How can a nanobody grip a helical surface where exposed tyrosines lie among acidic and basic side chains? It must cover the aromatic rings while accommodating charges that are already well served by water. The target here is ferredoxin from Bacteriovorax stolpii. All structures and binding effects are computed estimates, which only experiments could confirm.

Target sequence: MKECIDNCLNCFRVCEEAVSRAIESSNINTEHVKLLQACATICMTSAEFMMIESNYHYDTCGLCAKICRACAKDCENGSEAWMQECYEACTKCAYSCEGMSKMGH

Starting nanobody: QVKLQESGGGLVQPGESLTLSCAVSVRSFSTYALGWYRQAPGKQREMVASIDTKGRTTYLDSVKGRFTVSRDNTKNTVKLQMNSLKPEDTAIYYCNAVDDDDPDGEWYWGQGTQVTVSS

This is the structural model for those sequences.
């Protein structure tokens, strides 16, 4: 559990920093910014639910895995360092959250 | 429907090696990202290793340097080479797959294979 919490907290930070970088671009991609913000929100929520041992963390981790995969896809081919950091953080978070979501079965 | 079948589990002694294999029944295997997870009794299912469609790998810190994940797109298999096994590696090991080209795609899981490391 601790590793999944840490991945979610790191992904939250990385996605919020990515929002800051993306909105300063000369060609703002609005859909990318929305996805980064959605990813940051679900990562923070999932981390909090895991920290308080809420049974709802199974559901939020499942959604977190889905959103983080979509966010990683948006960053996958970016040449900027912040895009590569986003890809890595979102990928790690997605995989750990997918495993975490299975405990509620 | 995507089906996954793990094999290669068993009982080994500390320091020994084991190779897990997962056969994935799907037409477009090359678009799937693949992973190995493990779950010990009373513990949460944790990601052990992953391999994406480009062959990039990620590992759980405690297995890094000991475990190696690989994929064979011609045989539709993903393998986990486990070296220097320790008692704490004892768990049921699951493979999974998700279509990397479909962000809304489902994750598919195998039934698992038991790995037991005893002294």
């Amino acid at each position: 559990m601790k590793e999944c919490i840490d991945n979610c907290l790191n992904c939250f930070r990385v996605c919020e920093e990515a929002v800051s970088r993306a909105i300063e671009s000369s060609n703002i991609n609005t859909e990318h910014v929305k996805l980064l913000q959605a990813c940051a929100t679900i990562c923070m929520t999932s981390a909090e639910f895991m920290m308080i041992e809420s049974n709802y963390h199974y559901d939020t981790c499942g959604l977190c895995a889905k959103i983080c995969r979509a966010c990683a896809k948006d960053c996958e081919n970016g040449s900027e360092a912040w895009m590569q950091e986003c890809y890595e953080a979102c990928t790690k978070c997605a995989y750990s959250c997918e495993g975490m979501s299975k405990m509620g079965h | 429907q995507v089906k996954l079948q793990e094999s290669g589990g068993g009982l080994v002694q500390p320091g020994e090696s084991l190779t897990l294999s997962c056969a994935v029944s799907v037409r477009s295997f090359s678009t799937y990202a693949l992973g190995w997870y493990r779950q010990a009794p009373g513990k949460q299912r944790e990601m052990v290793a992953s391999i994406d469609t480009k062959g990039r790998t990620t590992y759980l810190d405690s297995v890094k340097g000991r475990f190696t994940v690989s994929r064979d797109n011609t045989k539709n298999t993903v393998k986990l080479q486990m070296n220097s096994l320790k008692p704490e590696d004892t768990a049921i090991y699951y493979c999974n797959a998700v279509d990397d080209d479909d962000p809304d795609g489902e994750w598919y899981w195998g039934q698992g294979t038991q790995v037991t490391v005893s002294s």

Numbering runs sequentially along each chain rather than following an antibody scheme. Every substitution is in the binder and is compared with the reference, the best design so far.

## Trial 1: V98I

Is the V98I variant predicted to be the better binder? No, it is comparable. Valine and isoleucine at this CDR3 position both rest against target R69, a contact that binder W107 loses. The extra carbon finds no new partner, and the starting design remains the reference.

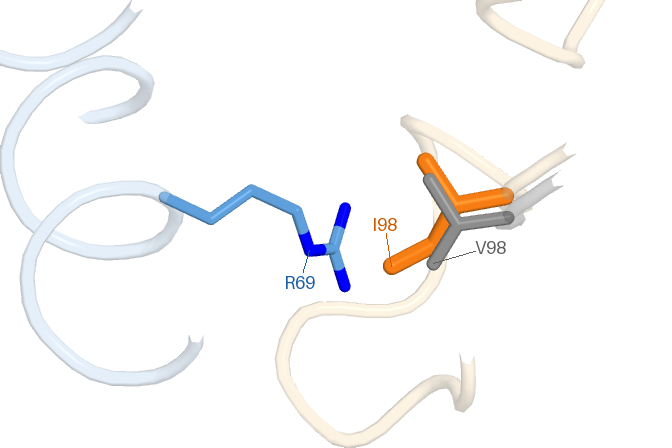
V98I beside target R69, with the old side chain gray, the new one orange and target residues blue. Each close-up shows one of several predicted models, with close polar atoms joined by dashes; only those that persist from model to model count as bonds in the text.

## Trial 2: A33G

Does A33G help or harm predicted binding? It helps greatly. Both residues at this CDR1 position only graze target Y95, but with glycine, the backbone of neighbouring L34 hydrogen-bonds to that tyrosine. Binder M47 also gains contact with target K92 and S96, while binder R45 and D100 lose contacts. Removing the methyl group may let the loop settle around Y95. A33G enters the reference.

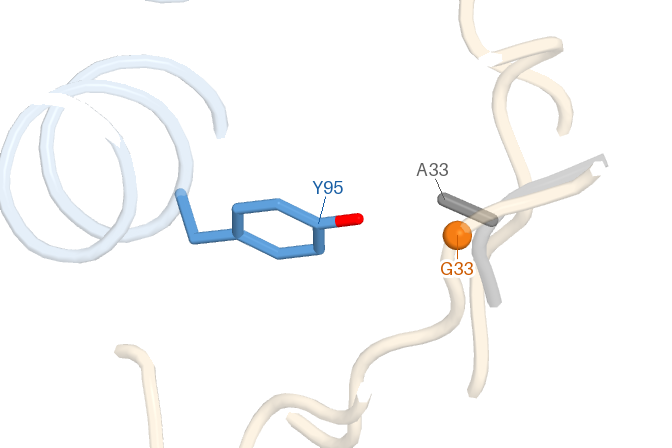
A33G near target Y95.

## Trial 3: V98F

In which direction does V98F push predicted binding? Downward. Phenylalanine keeps valine's contact with target R69 and reaches Y95 too, but contacts elsewhere reshuffle, including losses at target K92 and S96. Since isoleucine is tolerated, the larger ring may crowd this spot. V98 stays.

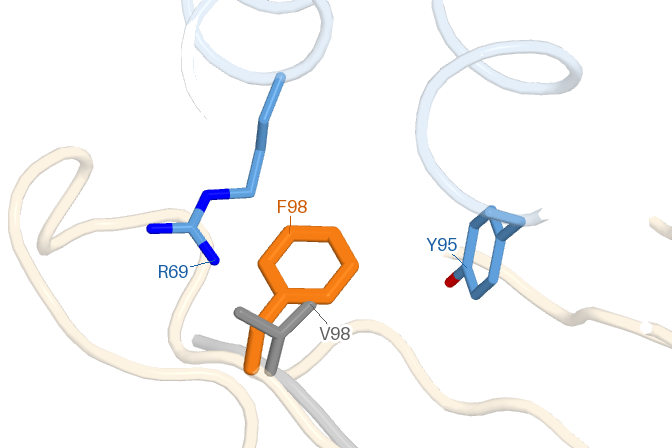
V98F with target R69 and Y95.

## Trial 4: R56S

Is the R56S variant expected to lose or gain affinity? Neither. In CDR2, arginine hydrogen-bonds to target Q84 and lies against Y87, whereas serine has no lasting partner. Arginine's contacts apparently add little, or shifts elsewhere compensate. The reference is unchanged.

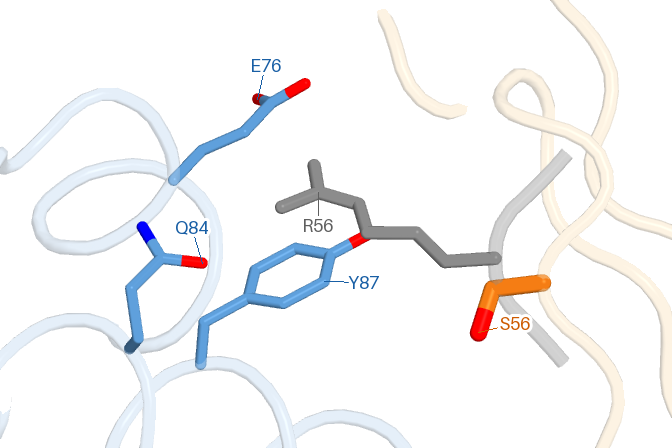
R56S with target E76, Q84 and Y87.

## Trial 5: D52F

Would swapping in D52F be a predicted upgrade? No, more of a wash. This CDR2 position trades a hydrogen bond to target Y87 for packing against T91 and Y95. Binder R56 gains a salt bridge to target E88, but binder L34 loses its bond to Y95. The gains and losses may cancel, and D52 stays.

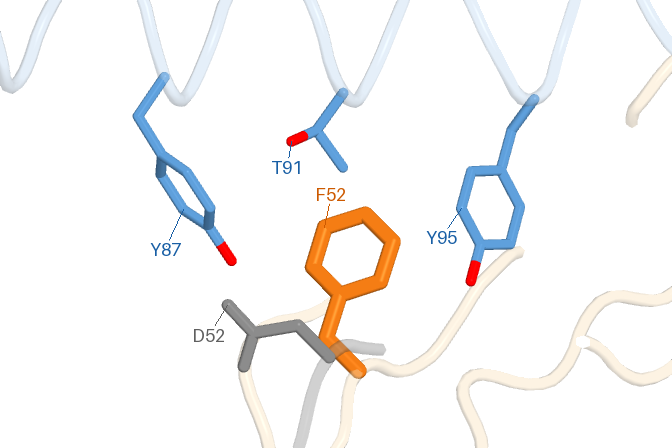
D52F with target Y87, T91 and Y95.

## Trial 6: D101E

Could D101E boost computed binding? No, it likely stays level. Either acid in CDR3 forms a salt bridge with target K73, suggesting that the flexible lysine accommodates both lengths. A new bridge from binder D100 to target R69 brings no clear benefit, and D101 is kept.

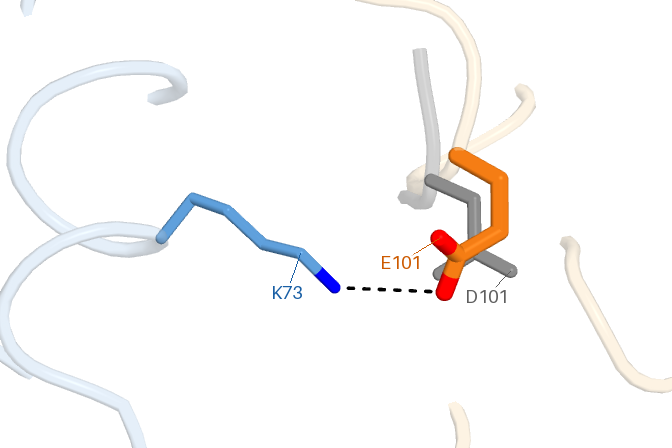
D101E beside target K73.

## Trial 7: P103E

Does P103E make a better binder in the prediction? No, a comparable one. The CDR3 proline's backbone hydrogen bond to target R69 disappears, and glutamate sits near the similarly charged target D74. Both changes look unfavourable, so the contacts do not explain the tolerance. Proline stays.

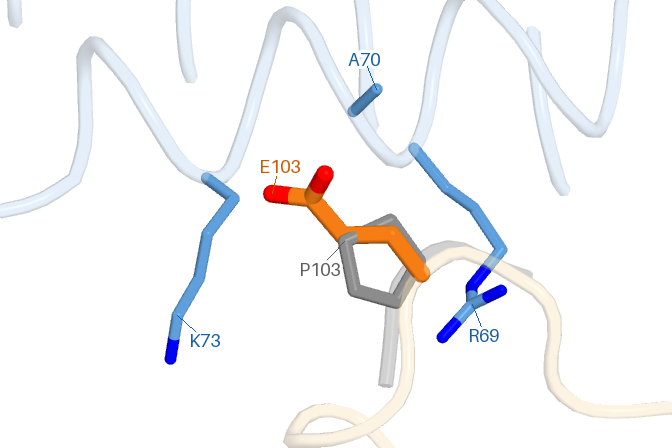
P103E with target R69, A70 and K73.

## Trial 8: K54R

Is K54R expected to help or harm binding? Neither, really. Lysine and arginine at this CDR2 position both form a salt bridge with target E76 and a hydrogen bond with N77. The two bases seem interchangeable, and the reference keeps lysine.

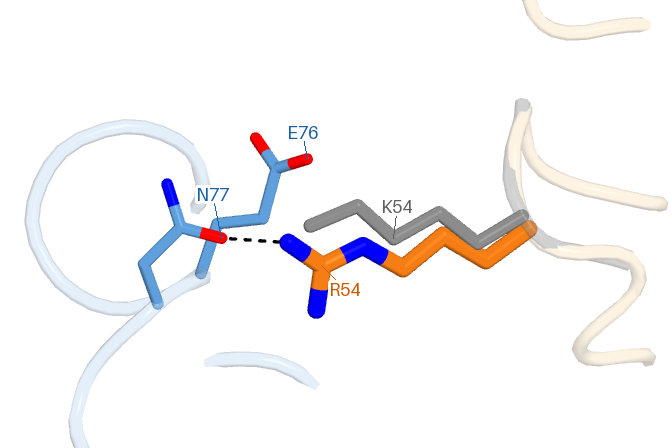
K54R with target E76 and N77.

## Trial 9: G33R

Which way does G33R move modelled binding? Sharply downward. Where glycine merely brushes target Y95, arginine forms a salt bridge with E76 and both packs against and hydrogen-bonds to Y87. Binder M47 and Y59, however, lose their hold on target K92. With glycine also outperforming alanine, the likely explanation is that bulk here disturbs the overall fit, however attractive its own contacts. G33 stays.

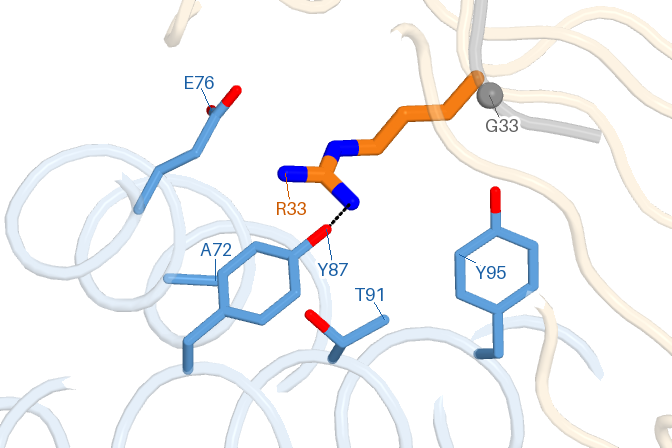
G33R with target A72, E76, Y87, T91 and Y95.

## Trial 10: D104S

Does the D104S variant lose or gain predicted affinity? It shows neither gain nor loss. The CDR3 aspartate only skims target K66, and serine only skims R69. Other contacts rearrange, but this side chain seems peripheral in the current reference, which is retained.

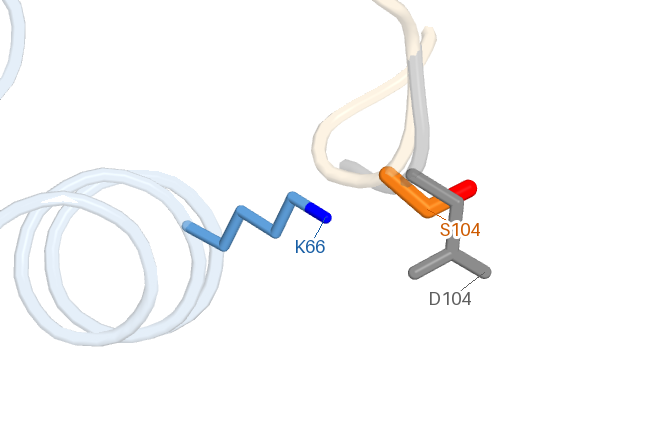
D104S near target K66.

## Trial 11: T58N

Suppose T58N is swapped in: is that a predicted upgrade? Yes, an upgrade. Both CDR2 residues lie against target K92. Elsewhere, binder R56 gains packing and a salt bridge with target E88, and binder R45 meets target K102, while binder M47, Y59 and D61 let go of K92. The neutral amide may suit this charged neighbourhood, but the contacts reveal no clear cause. T58N joins A33G in the reference.

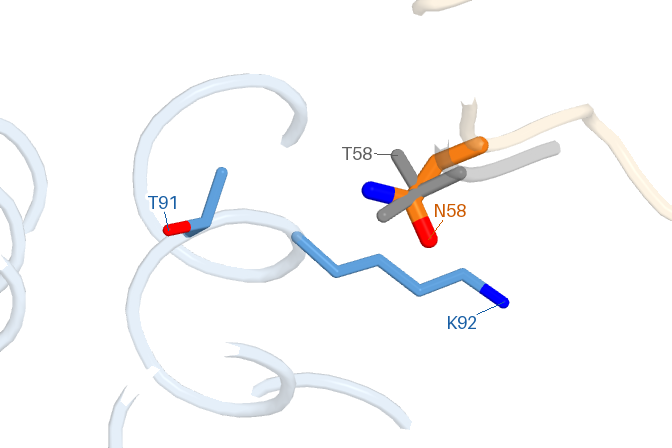
T58N with target T91 and K92.

## Trial 12: Y59V

Might Y59V strengthen modelled binding? No, it likely stays level. The CDR2 tyrosine now has only a glancing contact with target K92, and valine has no stable one. Binder D61 also loses a backbone hydrogen bond to target E3. The ring appears to contribute little, though it remains in the reference.

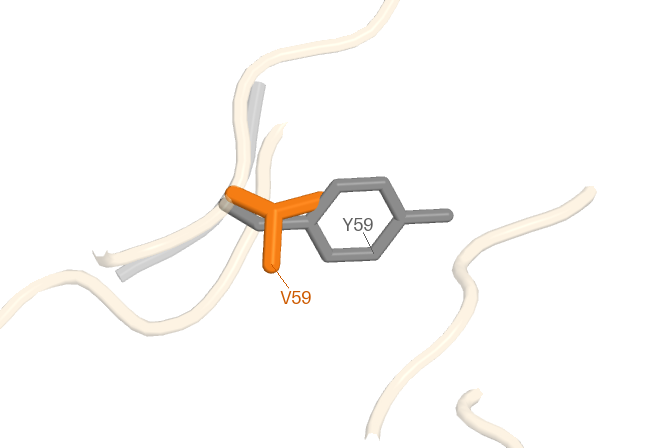
Y59V, with no target residue close enough to be drawn.

## Trial 13: R56H

Is the R56H variant predicted to bind better? No, about equally well. Arginine packs against target Y87 and E88 and forms a salt bridge with the latter, while histidine hardly reaches Y87. An exposed salt bridge may barely repay the cost of displacing water from its charges. The reference stands.

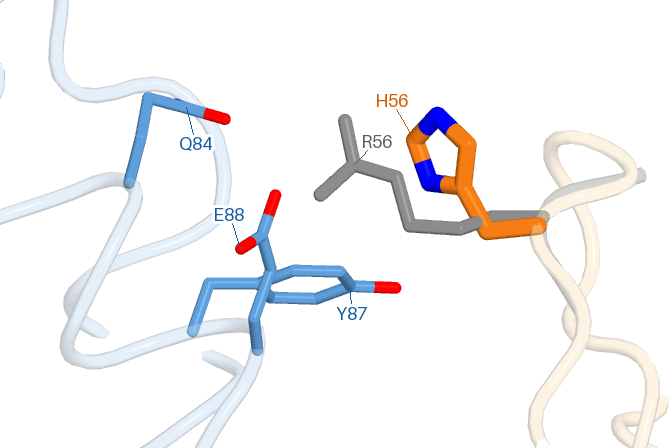
R56H with target Q84, Y87 and E88.

## Trial 14: N58K

Does N58K help or harm computed binding? It harms. Lysine keeps asparagine's contact with target K92 and adds a salt bridge to E88, but binder L34 and D52 lose their hydrogen bonds to target Y95 and Y87. Those losses, or a positive charge beside K92, may outweigh the bridge. N58 stays.

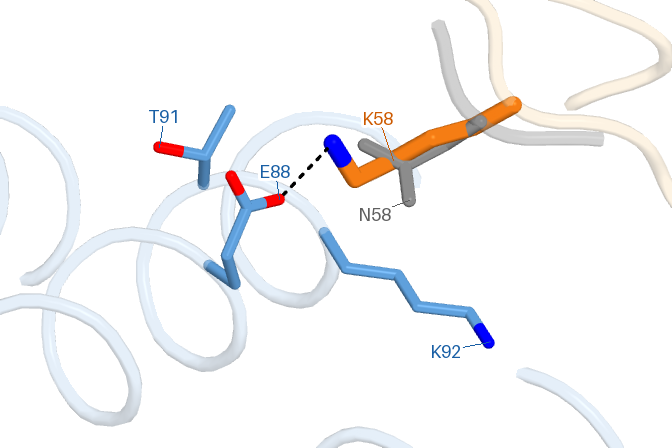
N58K with target E88, T91 and K92.

## Trial 15: D100L

Where does D100L push predicted binding? Downward. The CDR3 aspartate sits at the fringe of target R69 and K73, and leucine at the fringe of K73 and Y95. Binder R56 also loses packing against target E88. Such light contacts explain little, but leucine may forfeit attraction to the basic patch without burying much surface. D100 is retained.

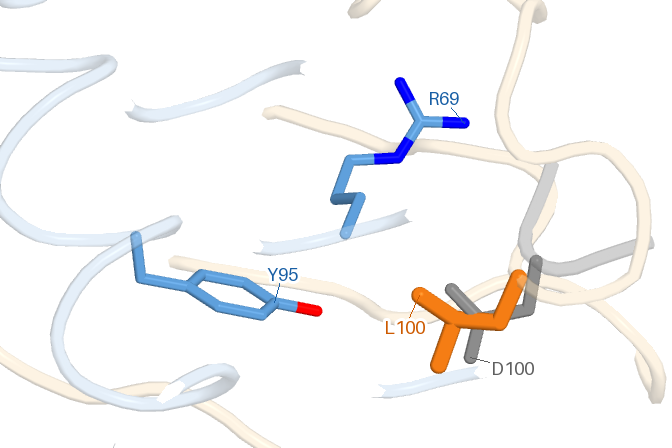
D100L with target R69 and Y95.

## Trial 16: R56L

Should the R56L variant be expected to lose or gain affinity? It gains affinity. Leucine gives up arginine's salt bridge to target E88, yet keeps the packing against Y87 and E88 and extends it to T91. Serine and histidine, which make little contact, only match arginine, so the benefit plausibly comes from covering this patch without having to strip water from a charge. R56L is carried forward.

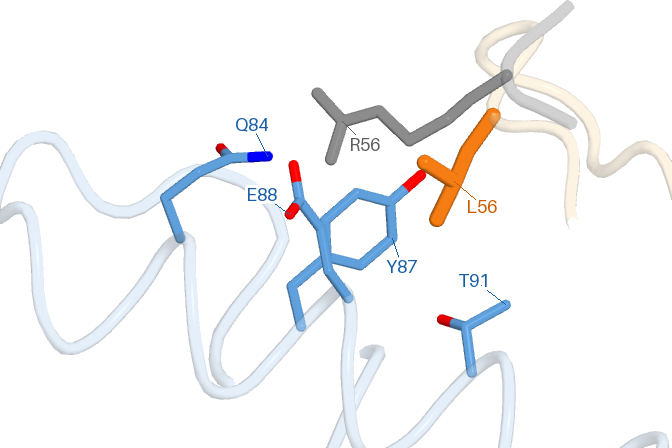
R56L with target Q84, Y87, E88 and T91.

## Trial 17: D102E

Could D102E raise predicted affinity? No, it likely stays level. Both CDR3 residues hydrogen-bond to target R69 through the backbone, so side-chain length probably matters little. Binder Q44 loses a hydrogen bond to target Y58 without evident cost. The reference keeps D102.

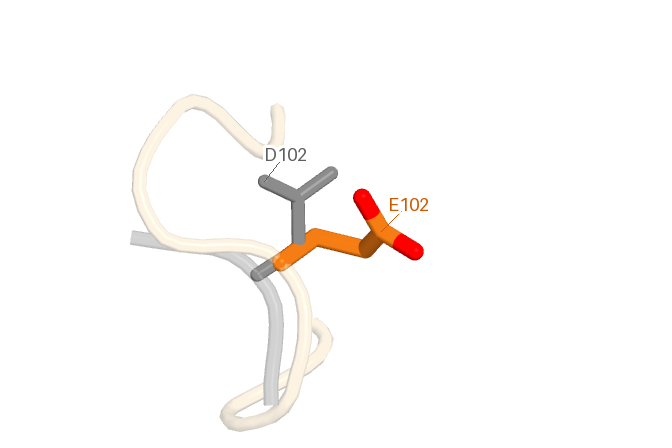
D102E, with no target residue near enough to be drawn.

## What this target wants

The best design carries A33G, T58N and R56L, and is predicted to bind far better than the start, with a confidently modelled interface.

Final nanobody: QVKLQESGGGLVQPGESLTLSCAVSVRSFSTYGLGWYRQAPGKQREMVASIDTKGLTNYLDSVKGRFTVSRDNTKNTVKLQMNSLKPEDTAIYYCNAVDDDDPDGEWYWGQGTQVTVSS

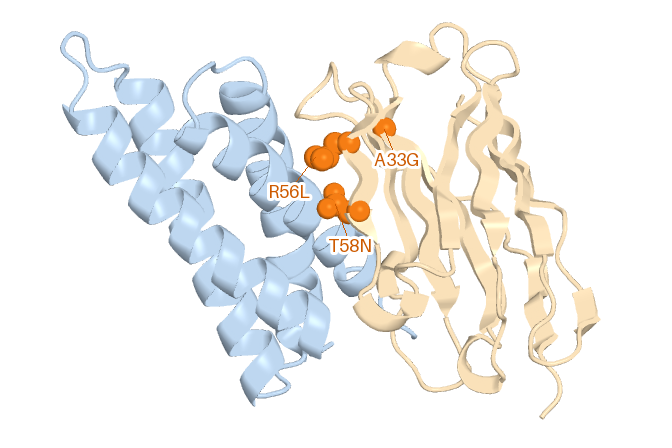
The final complex, with the target pale blue, the binder pale orange and side chains that differ from the start shown as orange spheres.

The modelled interface centres on target Y95, surrounded by binder L34, Y37, M47, S50 and W107. Binder W107 and W109 also hydrogen-bond to target E98, while the CDR3 backbone holds R69. These surrounding side chains are not varied here, so their roles rest on the structure alone.

The predictions favor glycine at binder position 33, leucine at 56 over target Y87, E88 and T91, and neutral asparagine at 58 beside target K92. They favor a modest aliphatic side chain at 98 and aspartate over leucine at 100. Either base serves at 54, facing target E76, and either acid at 101, facing target K73. The substitutions tried at 52, 59 and 102 to 104 make little predicted difference.

The predictions argue against arginine at 33, lysine at 58 and phenylalanine at 98. Each adds a contact of its own yet weakens modelled binding, suggesting that this target rewards a close overall fit more than an extra salt bridge or ring.